# Fitting a nanobody to a DUF892 family protein

The surface this nanobody covers is a largely helical patch, with an adjoining loop, on a DUF892 family protein from Alphaproteobacteria. All structures and changes in binding here are computed, and none is confirmed by measurement.

Target: MTDNIQEFATKARHTPTNKKLSDSQSDESRSLTEIMHRGIRKNGKFREKLTDYSHAFARGEKFDAMKAEMIIRDQFKEHYGETMNQMRLGLKERQENLPETAQKDAFEYARMIEPLIRDGDTMPFYRAYDYVGGALAEKLNITETGAKELMTMAYREIEGRELYDFGKALEKKFIVPEREAEQQAREVKREQTQSLKRT

Starting nanobody: QVQLVESGGGLVQAEGSLRLSCLVSGDAIDAVLRGWYRQAPGKQREFVARILGSYRTDYADSVRGRFTISKDNSKKTLYLQMGSLQPEDTAVYYCRLISRGDYWGQGTQVTVSS

Modelled complex:
């Protein structure tokens, strides 16, 4: 029932959008459509970027900007099964009406950051935070920014400490020493190579 | 309650190929990480490859271009296709899944002879 938006958009892809586009124009507009989708999923915003990309597409292909915008909007709807504004409004509505389990989910996802940093991945906090936030956004079908805020608030309320401070402590414990050891090993190897060249 | 069972390990000659499988039992639809790690004798366990969320893949530099991670959600299986195998790839390979818990499989031995 709550299908992945990617799966829904993929199934809707069979609907033709604009048969007059050249292959190059179709490839560019598809790339712009994907960029618009990522931006909406990130923070729910699209209008300024759509204007900018419509003008850039129009200049490159010698359309007027209105036609360029229509092409991008049509391809977006074809690929994702809804308009950009429909997607934005759906994300906003879901974020304003989160289920009662959302705080528990957000806390459990925040806890997943530790093994990503600790266990040999050398993933810094900002990357782990972005990644886990993206996964929570997908689960709750809200923006990535909203999911990250929810994780941060849930962690603060339940643990009584800031998620950022916890993440930085993990980096200090597990990543900084490993990176320093690797740098020292490379310096030793470099000095050994230089010493051999002198002999 | 998630359990992971690896299979597909064995003995292979250098430059050969193997495909490892990891069968996931239990509910893991919400996994944030599905990955492969390995541990050679006397060494720390190291990252090999992972799928982050639904689609992002990441590889250790030592295996990039030779190994491919993939998944099949309908079969609840994570795969590692290993090509151009070298003796230094010899290790116990572990499947890992991070979801509501951090789960590890029992490991499968991969041995690459020269």
């Amino acid at each position: 029932m709550t299908d992945n938006i990617q799966e829904f958009a993929t199934k809707a892809r069979h609907t033709p959008t604009n048969k007059k586009l050249s292959d190059s124009q179709s490839d560019e507009s598809r790339s712009l459509t994907e960029i618009m989708h990522r931006g909406i999923r990130k923070n729910g915003k699209f209008r300024e970027k759509l204007t900018d990309y419509s003008h850039a597409f129009a200049r490159g292909e010698k359309f007027d900007a209105m036609k360029a915008e229509m092409i991008i909007r049509d391809q977006f709807k074809e690929h994702y099964g809804e308009t950009m504004n429909q997607m934005r409004l759906g994300l906003k509505e879901r974020q304003e009406n989160l289920p009662e389990t959302a705080q528990k989910d957000a806390f459990e996802y925040a806890r997943m950051i530790e093994p990503l940093i600790r266990d040999g991945d050398t993933m810094p906090f900002y990357r782990a935070y972005d990644y886990v936030g993206g996964a929570l956004a997908e689960k709750l079908n809200i923006t990535e920014t909203g999911a990250k805020e929810l994780m941060t608030m849930a962690y603060r309320e339940i643990e009584g400490r800031e998620l950022y401070d916890f993440g930085k402590a993990l980096e200090k414990k597990f990543i900084v020493p490993e990176r320093e050891a690797e740098q020292q090993a490379r310096e030793v190897k470099r000095e050994q190579t230089q010493s051999l060249k002198r002999t | 309650q998630v359990q992971l069972v690896e299979s597909g390990g064995g003995l292979v000659q250098a430059e050969g190929s193997l495909r490892l499988s990891c069968l996931v039992s239990g509910d893991a639809i919400d996994a944030v990480l599905r990955g492969w790690y390995r541990q050679a004798p006397g060494k720390q366990r190291e990252f090999v490859a992972r799928i982050l969320g639904s689609y992002r893949t990441d590889y250790a530099d030592s295996v990039r271009g030779r190994f491919t991670i993939s998944k099949d959600n309908s079969k609840k299986t994570l795969y590692l296709q290993m090509g151009s195998l070298q003796p230094e790839d010899t290790a116990v390979y572990y499947c890992r899944l991070i979801s509501r818990g951090d789960y590890w499989g029992q490991g499968t031995q991969v041995t690459v002879s020269s």

Numbering is sequential along each chain rather than by an antibody scheme. Residues mentioned up to position 102 are the binder's, and higher ones are the target's. Each mutant is made from the running best, initially the starting nanobody, and compared with it.

## CDR1 and the helical face

Q: Does D30N compromise recognition of the target?

A: Yes, predicted recognition suffers. Asp30 in CDR1 forms a salt bridge with target Lys139 and a backbone hydrogen bond to Tyr109. Neutral asparagine cannot keep the salt bridge, which may be why the mutant finds no reliable placement.

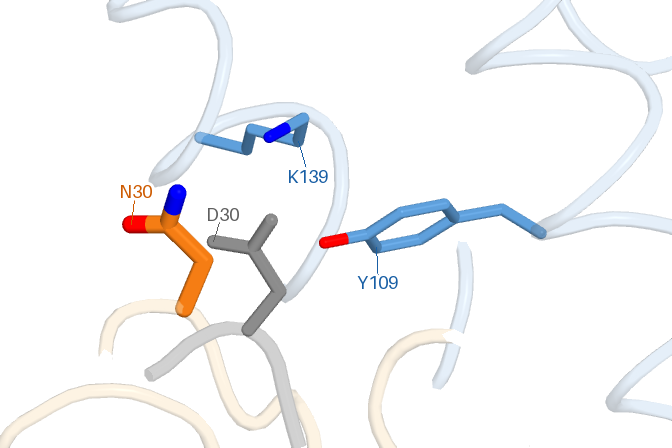
D30N near Tyr109 and Lys139, with the old side chain gray, the new orange and target residues blue. In every panel, a dashed line is a polar contact in that particular model; only those that persist from model to model count as bonds in the text.

Q: Would ordering D30N, V32L and I98Y together give me a better binder?

A: Yes, a better one by prediction, and all three carry forward. The binder repositions, and Asn30 has no lasting contact. Val32 lay against target Tyr109, Met112 and Ala135; the longer Leu32 meets Glu108, Tyr109 and Met112. In CDR3, Tyr98 keeps isoleucine's contacts with Met112 and Pro115 but not Leu116. This comparison cannot divide the credit.

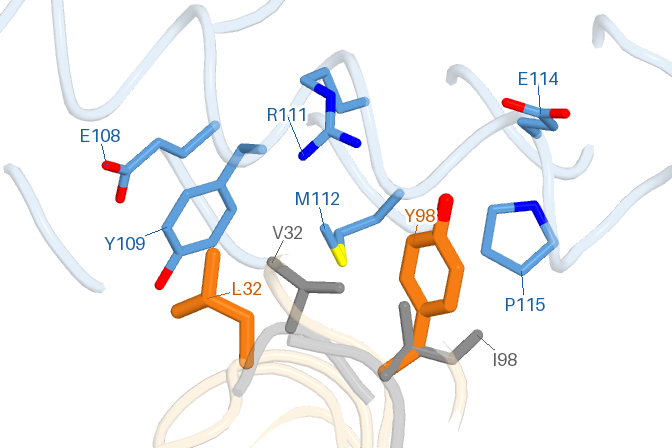
V32L and I98Y near Tyr109, Met112 and Pro115, with the old binder laid onto the new pose.

## The nonpolar patch and its acidic edge

Q: What outcome is expected from L52Y, R96A and Y98H?

A: Binding is likely much impaired, with no dependable pose. Leu52 in CDR2 nestles among target Met112, Tyr131, Val132 and Ala135, where tyrosine may be too bulky. Alanine also removes the salt bridge from CDR3's Arg96 to Asp119, and histidine shrinks the ring at 98. Any could contribute.

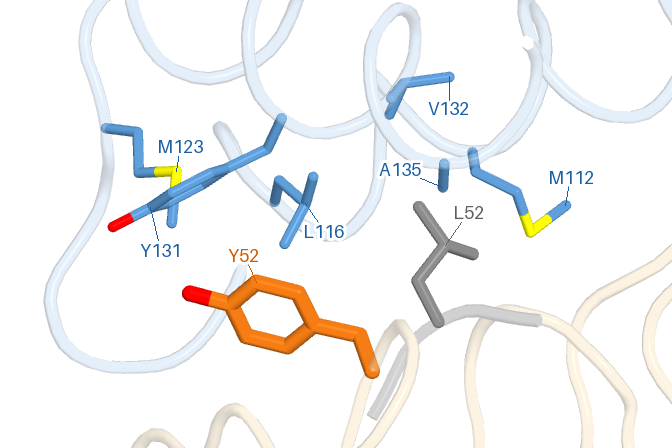
L52Y among Met112, Tyr131, Val132 and Ala135.

Q: Do L52M, R96N and S99Q render the binder less effective?

A: Yes, it is predicted to be less effective. In a shifted pose, Met52 keeps leucine's nonpolar partners and adds Tyr109, but loses the backbone hydrogen bond to Tyr131. Asn96 gives up Asp119, a plausible cost, and Gln99 loses serine's faint contacts.

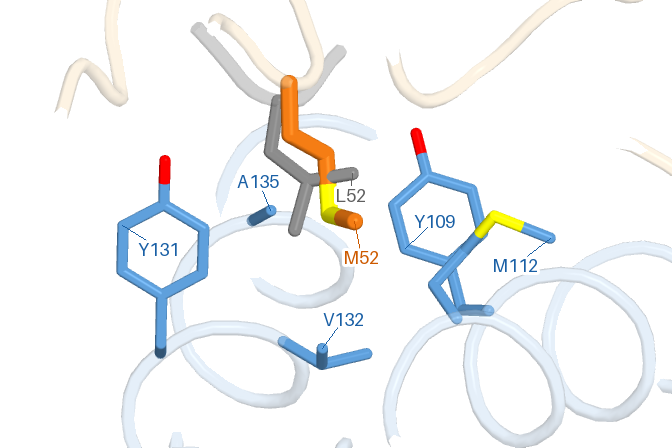
L52M beside Tyr109, Met112, Tyr131, Val132 and Ala135.

Q: L32Y, L33V and R96F: good idea or bad idea?

A: Bad idea; modelled binding drops sharply, with no credible placement. Tyrosine may crowd Leu32's site, valine shortens the CDR1 side chain touching target Pro115 and Leu116, and phenylalanine offers Asp119 no charge.

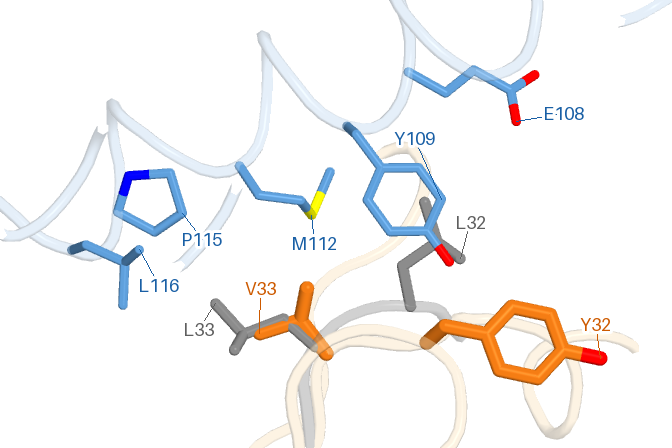
L32Y and L33V laid onto the earlier pose, near Tyr109, Met112, Pro115 and Leu116.

Q: Does the G53K, Y55T, T57L mutant still hold the target as well?

A: No, its predicted hold is far weaker and its position uncertain. The original CDR2 residues only graze target Tyr109, Glu138 and Tyr131, respectively, so lost contacts explain little. Replacing flexible glycine might distort the loop.

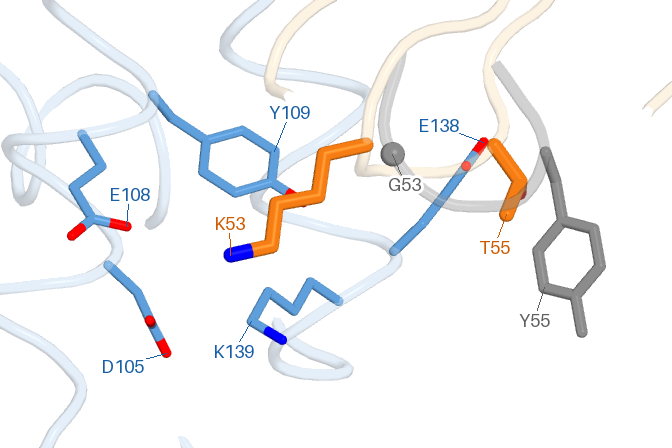
G53K and Y55T laid onto the earlier pose, near Tyr109, Glu138 and Lys139.

Q: Do L32V, L33I and T57F compromise recognition?

A: Yes, severely in the prediction, which settles on no clear pose. Both CDR1 leucines give way to side chains that branch nearer the backbone and may fit the target helix poorly. A large ring also replaces Thr57 beside Tyr131, so the cause stays open.

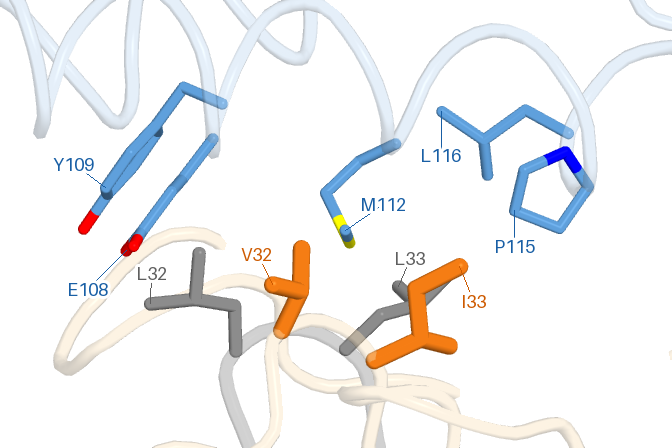
L32V and L33I laid onto the earlier pose, near Tyr109, Met112, Pro115 and Leu116.

Q: Would ordering D102S give me a better binder?

A: Yes, it is predicted to be better and becomes the running best. Asp102 in CDR3 sits near target Asp119, negative against negative. Serine makes no lasting contact, so the gain probably comes from relieving repulsion.

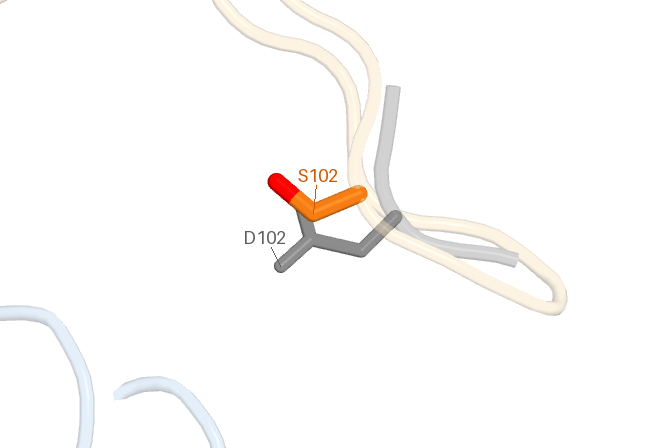
D102S, with no target residue close enough to draw.

Q: What outcome is expected from L52G?

A: Binding is likely impaired. Glycine merely brushes target Tyr131, abandoning leucine's nonpolar contacts and backbone hydrogen bond. The binder shifts and finds other contacts, but these apparently cannot replace a filled hydrophobic site.

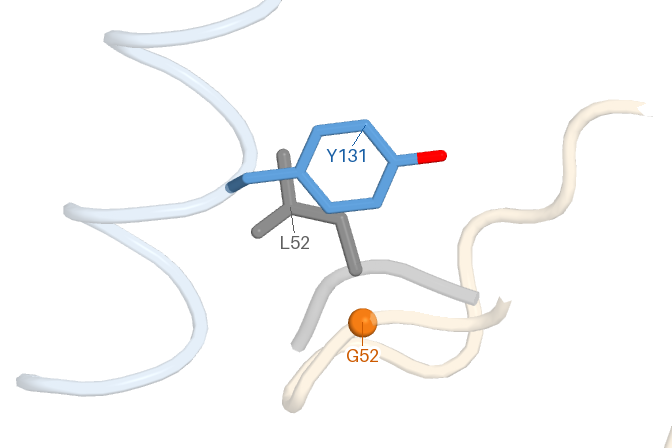
L52G beside Tyr131, with the old binder laid onto the new pose.

Q: Does Y98Q render the binder less effective?

A: Yes, less effective in the model. Glutamine gains a hydrogen bond to target Asp119 but surrenders tyrosine's packing against Met112 and Pro115. Covering that nonpolar surface seems worth more than the new bond.

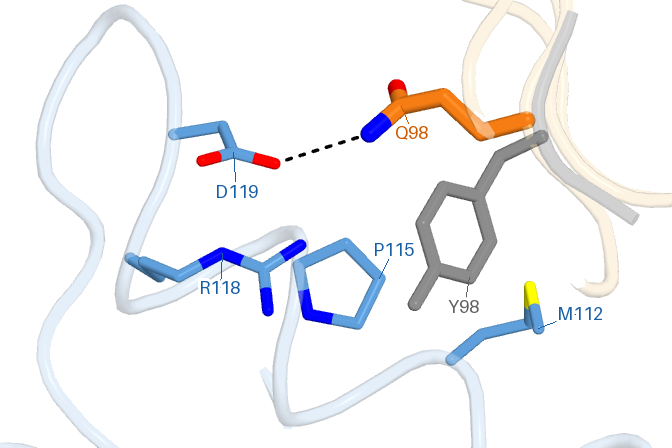
Y98Q near Met112, Pro115 and Asp119.

## Around target Tyr131 and Arg118

Q: Y55S, S99G and G101R: good idea or bad idea?

A: Neither, really; predicted binding holds steady, and the running best stays. Ser55 hydrogen-bonds to target Glu138, which tyrosine only grazed, and Gly99 gains a backbone bond to Arg118. Position 101 remains unengaged. Binder residues 52 and 98 lose Met112, perhaps cancelling the gains.

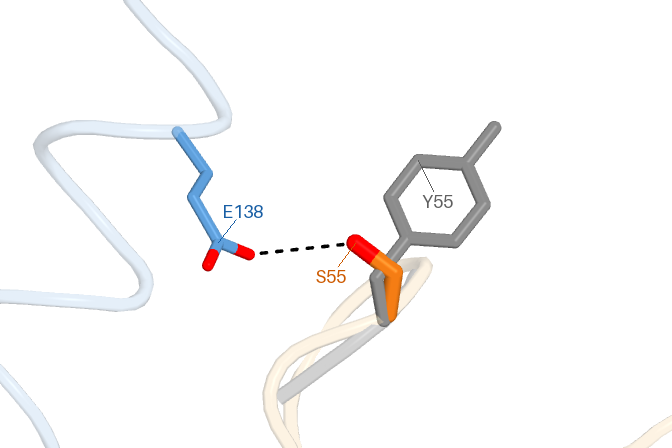
Y55S beside Glu138.

Q: Does the L32V mutant still hold the target as well?

A: No, its computed hold is far weaker. Valine keeps target Tyr109 and Met112 but misses Glu108. Binder Leu33 also loses Pro115, and Leu52 its hydrogen bond to Tyr131, suggesting that leucine's reach helps seat the whole interface.

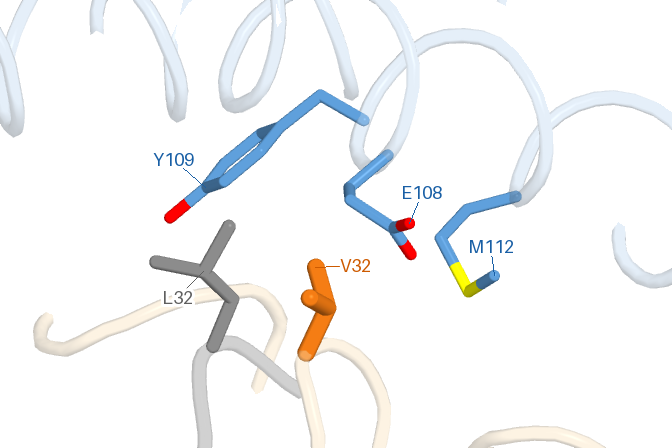
L32V against Glu108, Tyr109 and Met112.

Q: Does I51G compromise recognition?

A: No, predicted recognition is about the same, and it is not kept. Either residue at this CDR2 position only skims target Tyr131, so little direct contact is at stake.

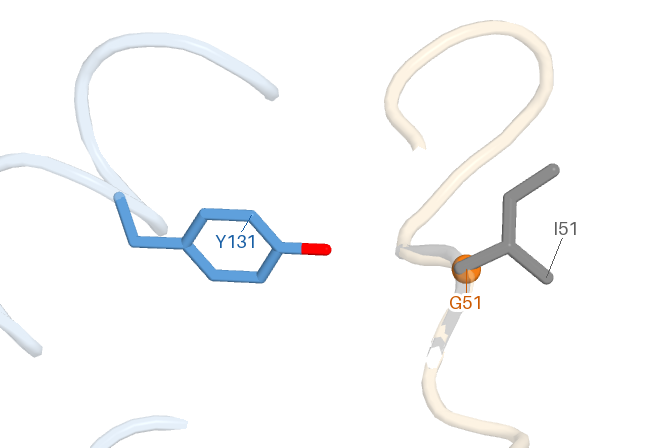
I51G near Tyr131.

Q: Would ordering Y55S, R56A and S99G give me a better binder?

A: No, a much worse one by prediction, with no trustworthy pose. Arg56 in CDR2 lies along target Tyr131, Gly134 and Ala135 and pairs with Glu138. The other two replacements were tolerated earlier alongside G101R, so trimming Arg56 may be costly in this particular combination.

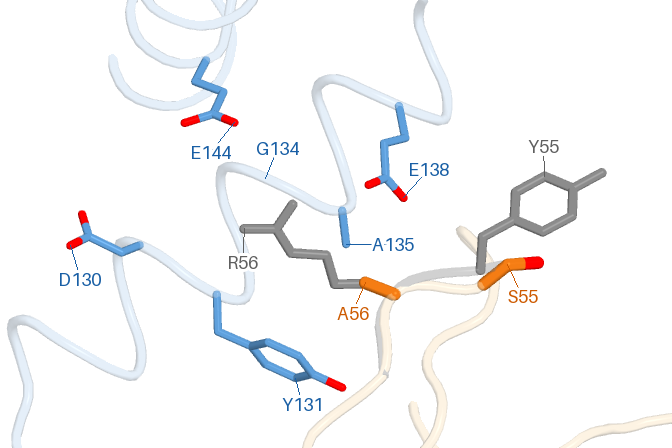
R56A and Y55S laid onto the earlier pose, near Tyr131, Ala135 and Glu138.

Q: What outcome is expected from T57I, D58N and Y98F?

A: Binding is likely much impaired. Positions 57 and 58 keep their contacts with target Tyr131, while Phe98 retains Pro115 but loses Met112. Binder Leu52's backbone bond and Phe47's contact with Asp121 also go. These modest changes do not fully explain so large a drop.

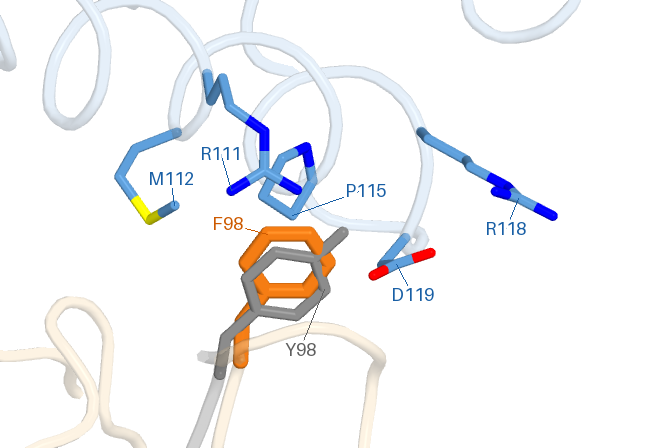
Y98F near Met112 and Pro115.

Q: Do R34M, R56A and S99G render the binder less effective?

A: No, it is predicted to be more effective, and all three carry forward. Ala56 loses the Glu138 salt bridge but keeps Ala135 and the backbone bond to Tyr131, so arginine is dispensable here. Gly99 again bonds to Arg118. Neither residue at CDR1 position 34 engages the target steadily, and the contacts leave unexplained why this trio fares so differently from the one with Y55S.

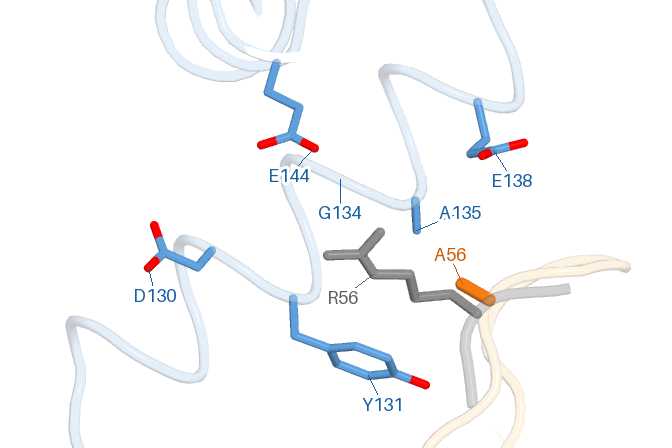
R56A near Tyr131, Ala135 and Glu138.

## CDR3 beside the target loop

Q: R96N: good idea or bad idea?

A: Bad idea; predicted binding drops. Short, neutral asparagine loses both the packing and the salt bridge with target Asp119, and contacts regained elsewhere do not compensate. Made alone, this replacement supports the inference that the charge pair matters.

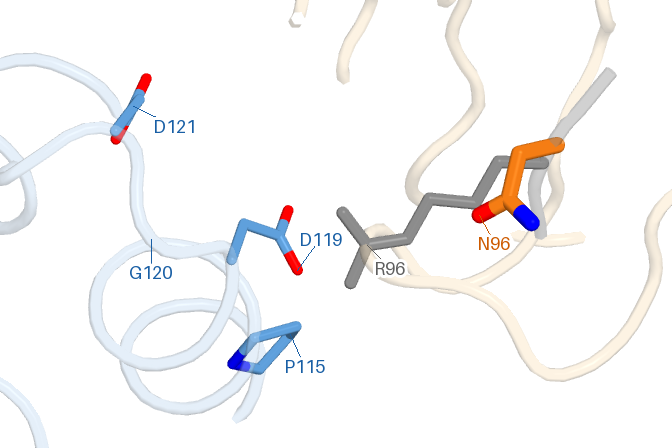
R96N near Asp119 and Asp121.

Q: Does the G99L mutant still hold the target as well?

A: Yes, about as well in the model, so the running best stays. Leucine loses the backbone bond to target Arg118 and just grazes Arg111. Binder Leu52 and Tyr98 regain Met112, perhaps an even trade.

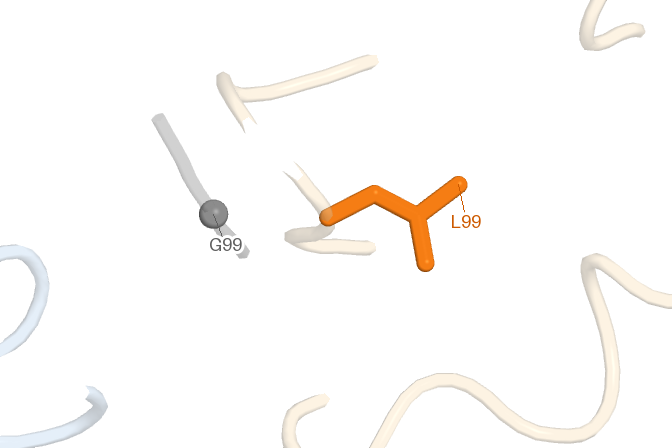
G99L, with no target residue close enough to draw.

## What this target wants

The best design carries D30N, V32L, R34M, R56A, I98Y, S99G and D102S. Its predicted binding is far better than the start's, and its modelled interface is moderately confident.

Final nanobody: QVQLVESGGGLVQAEGSLRLSCLVSGDAINALLMGWYRQAPGKQREFVARILGSYATDYADSVRGRFTISKDNSKKTLYLQMGSLQPEDTAVYYCRLYGRGSYWGQGTQVTVSS

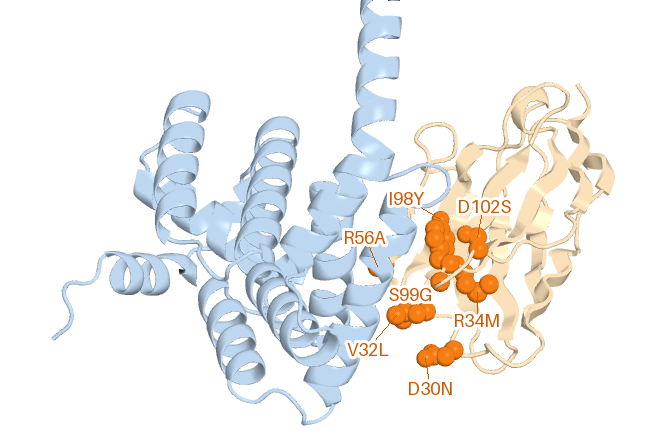
The final complex, target pale blue and binder pale orange, with side chains that differ from the start as orange spheres.

The predictions favor nonpolar coverage of the target helices: binder Leu32 against Tyr109 and Met112, Leu52 among Tyr131, Val132 and Ala135, and Tyr98 over Pro115. Leu33 adds contact with Leu116, though it is never varied alone.

At the acidic loop, they favor positive Arg96 facing Asp119 and a neutral residue at 102. Binder Arg50, Tyr37 and Phe47 meet Asp121 but go untested. Positions 51 and 99 appear tolerant, and 56 can be small in some settings.

The predictions argue against shortening the leucines at 32 or 52, trading the ring at 98 for glutamine, neutralizing Arg96, or placing negative charge beside Asp119.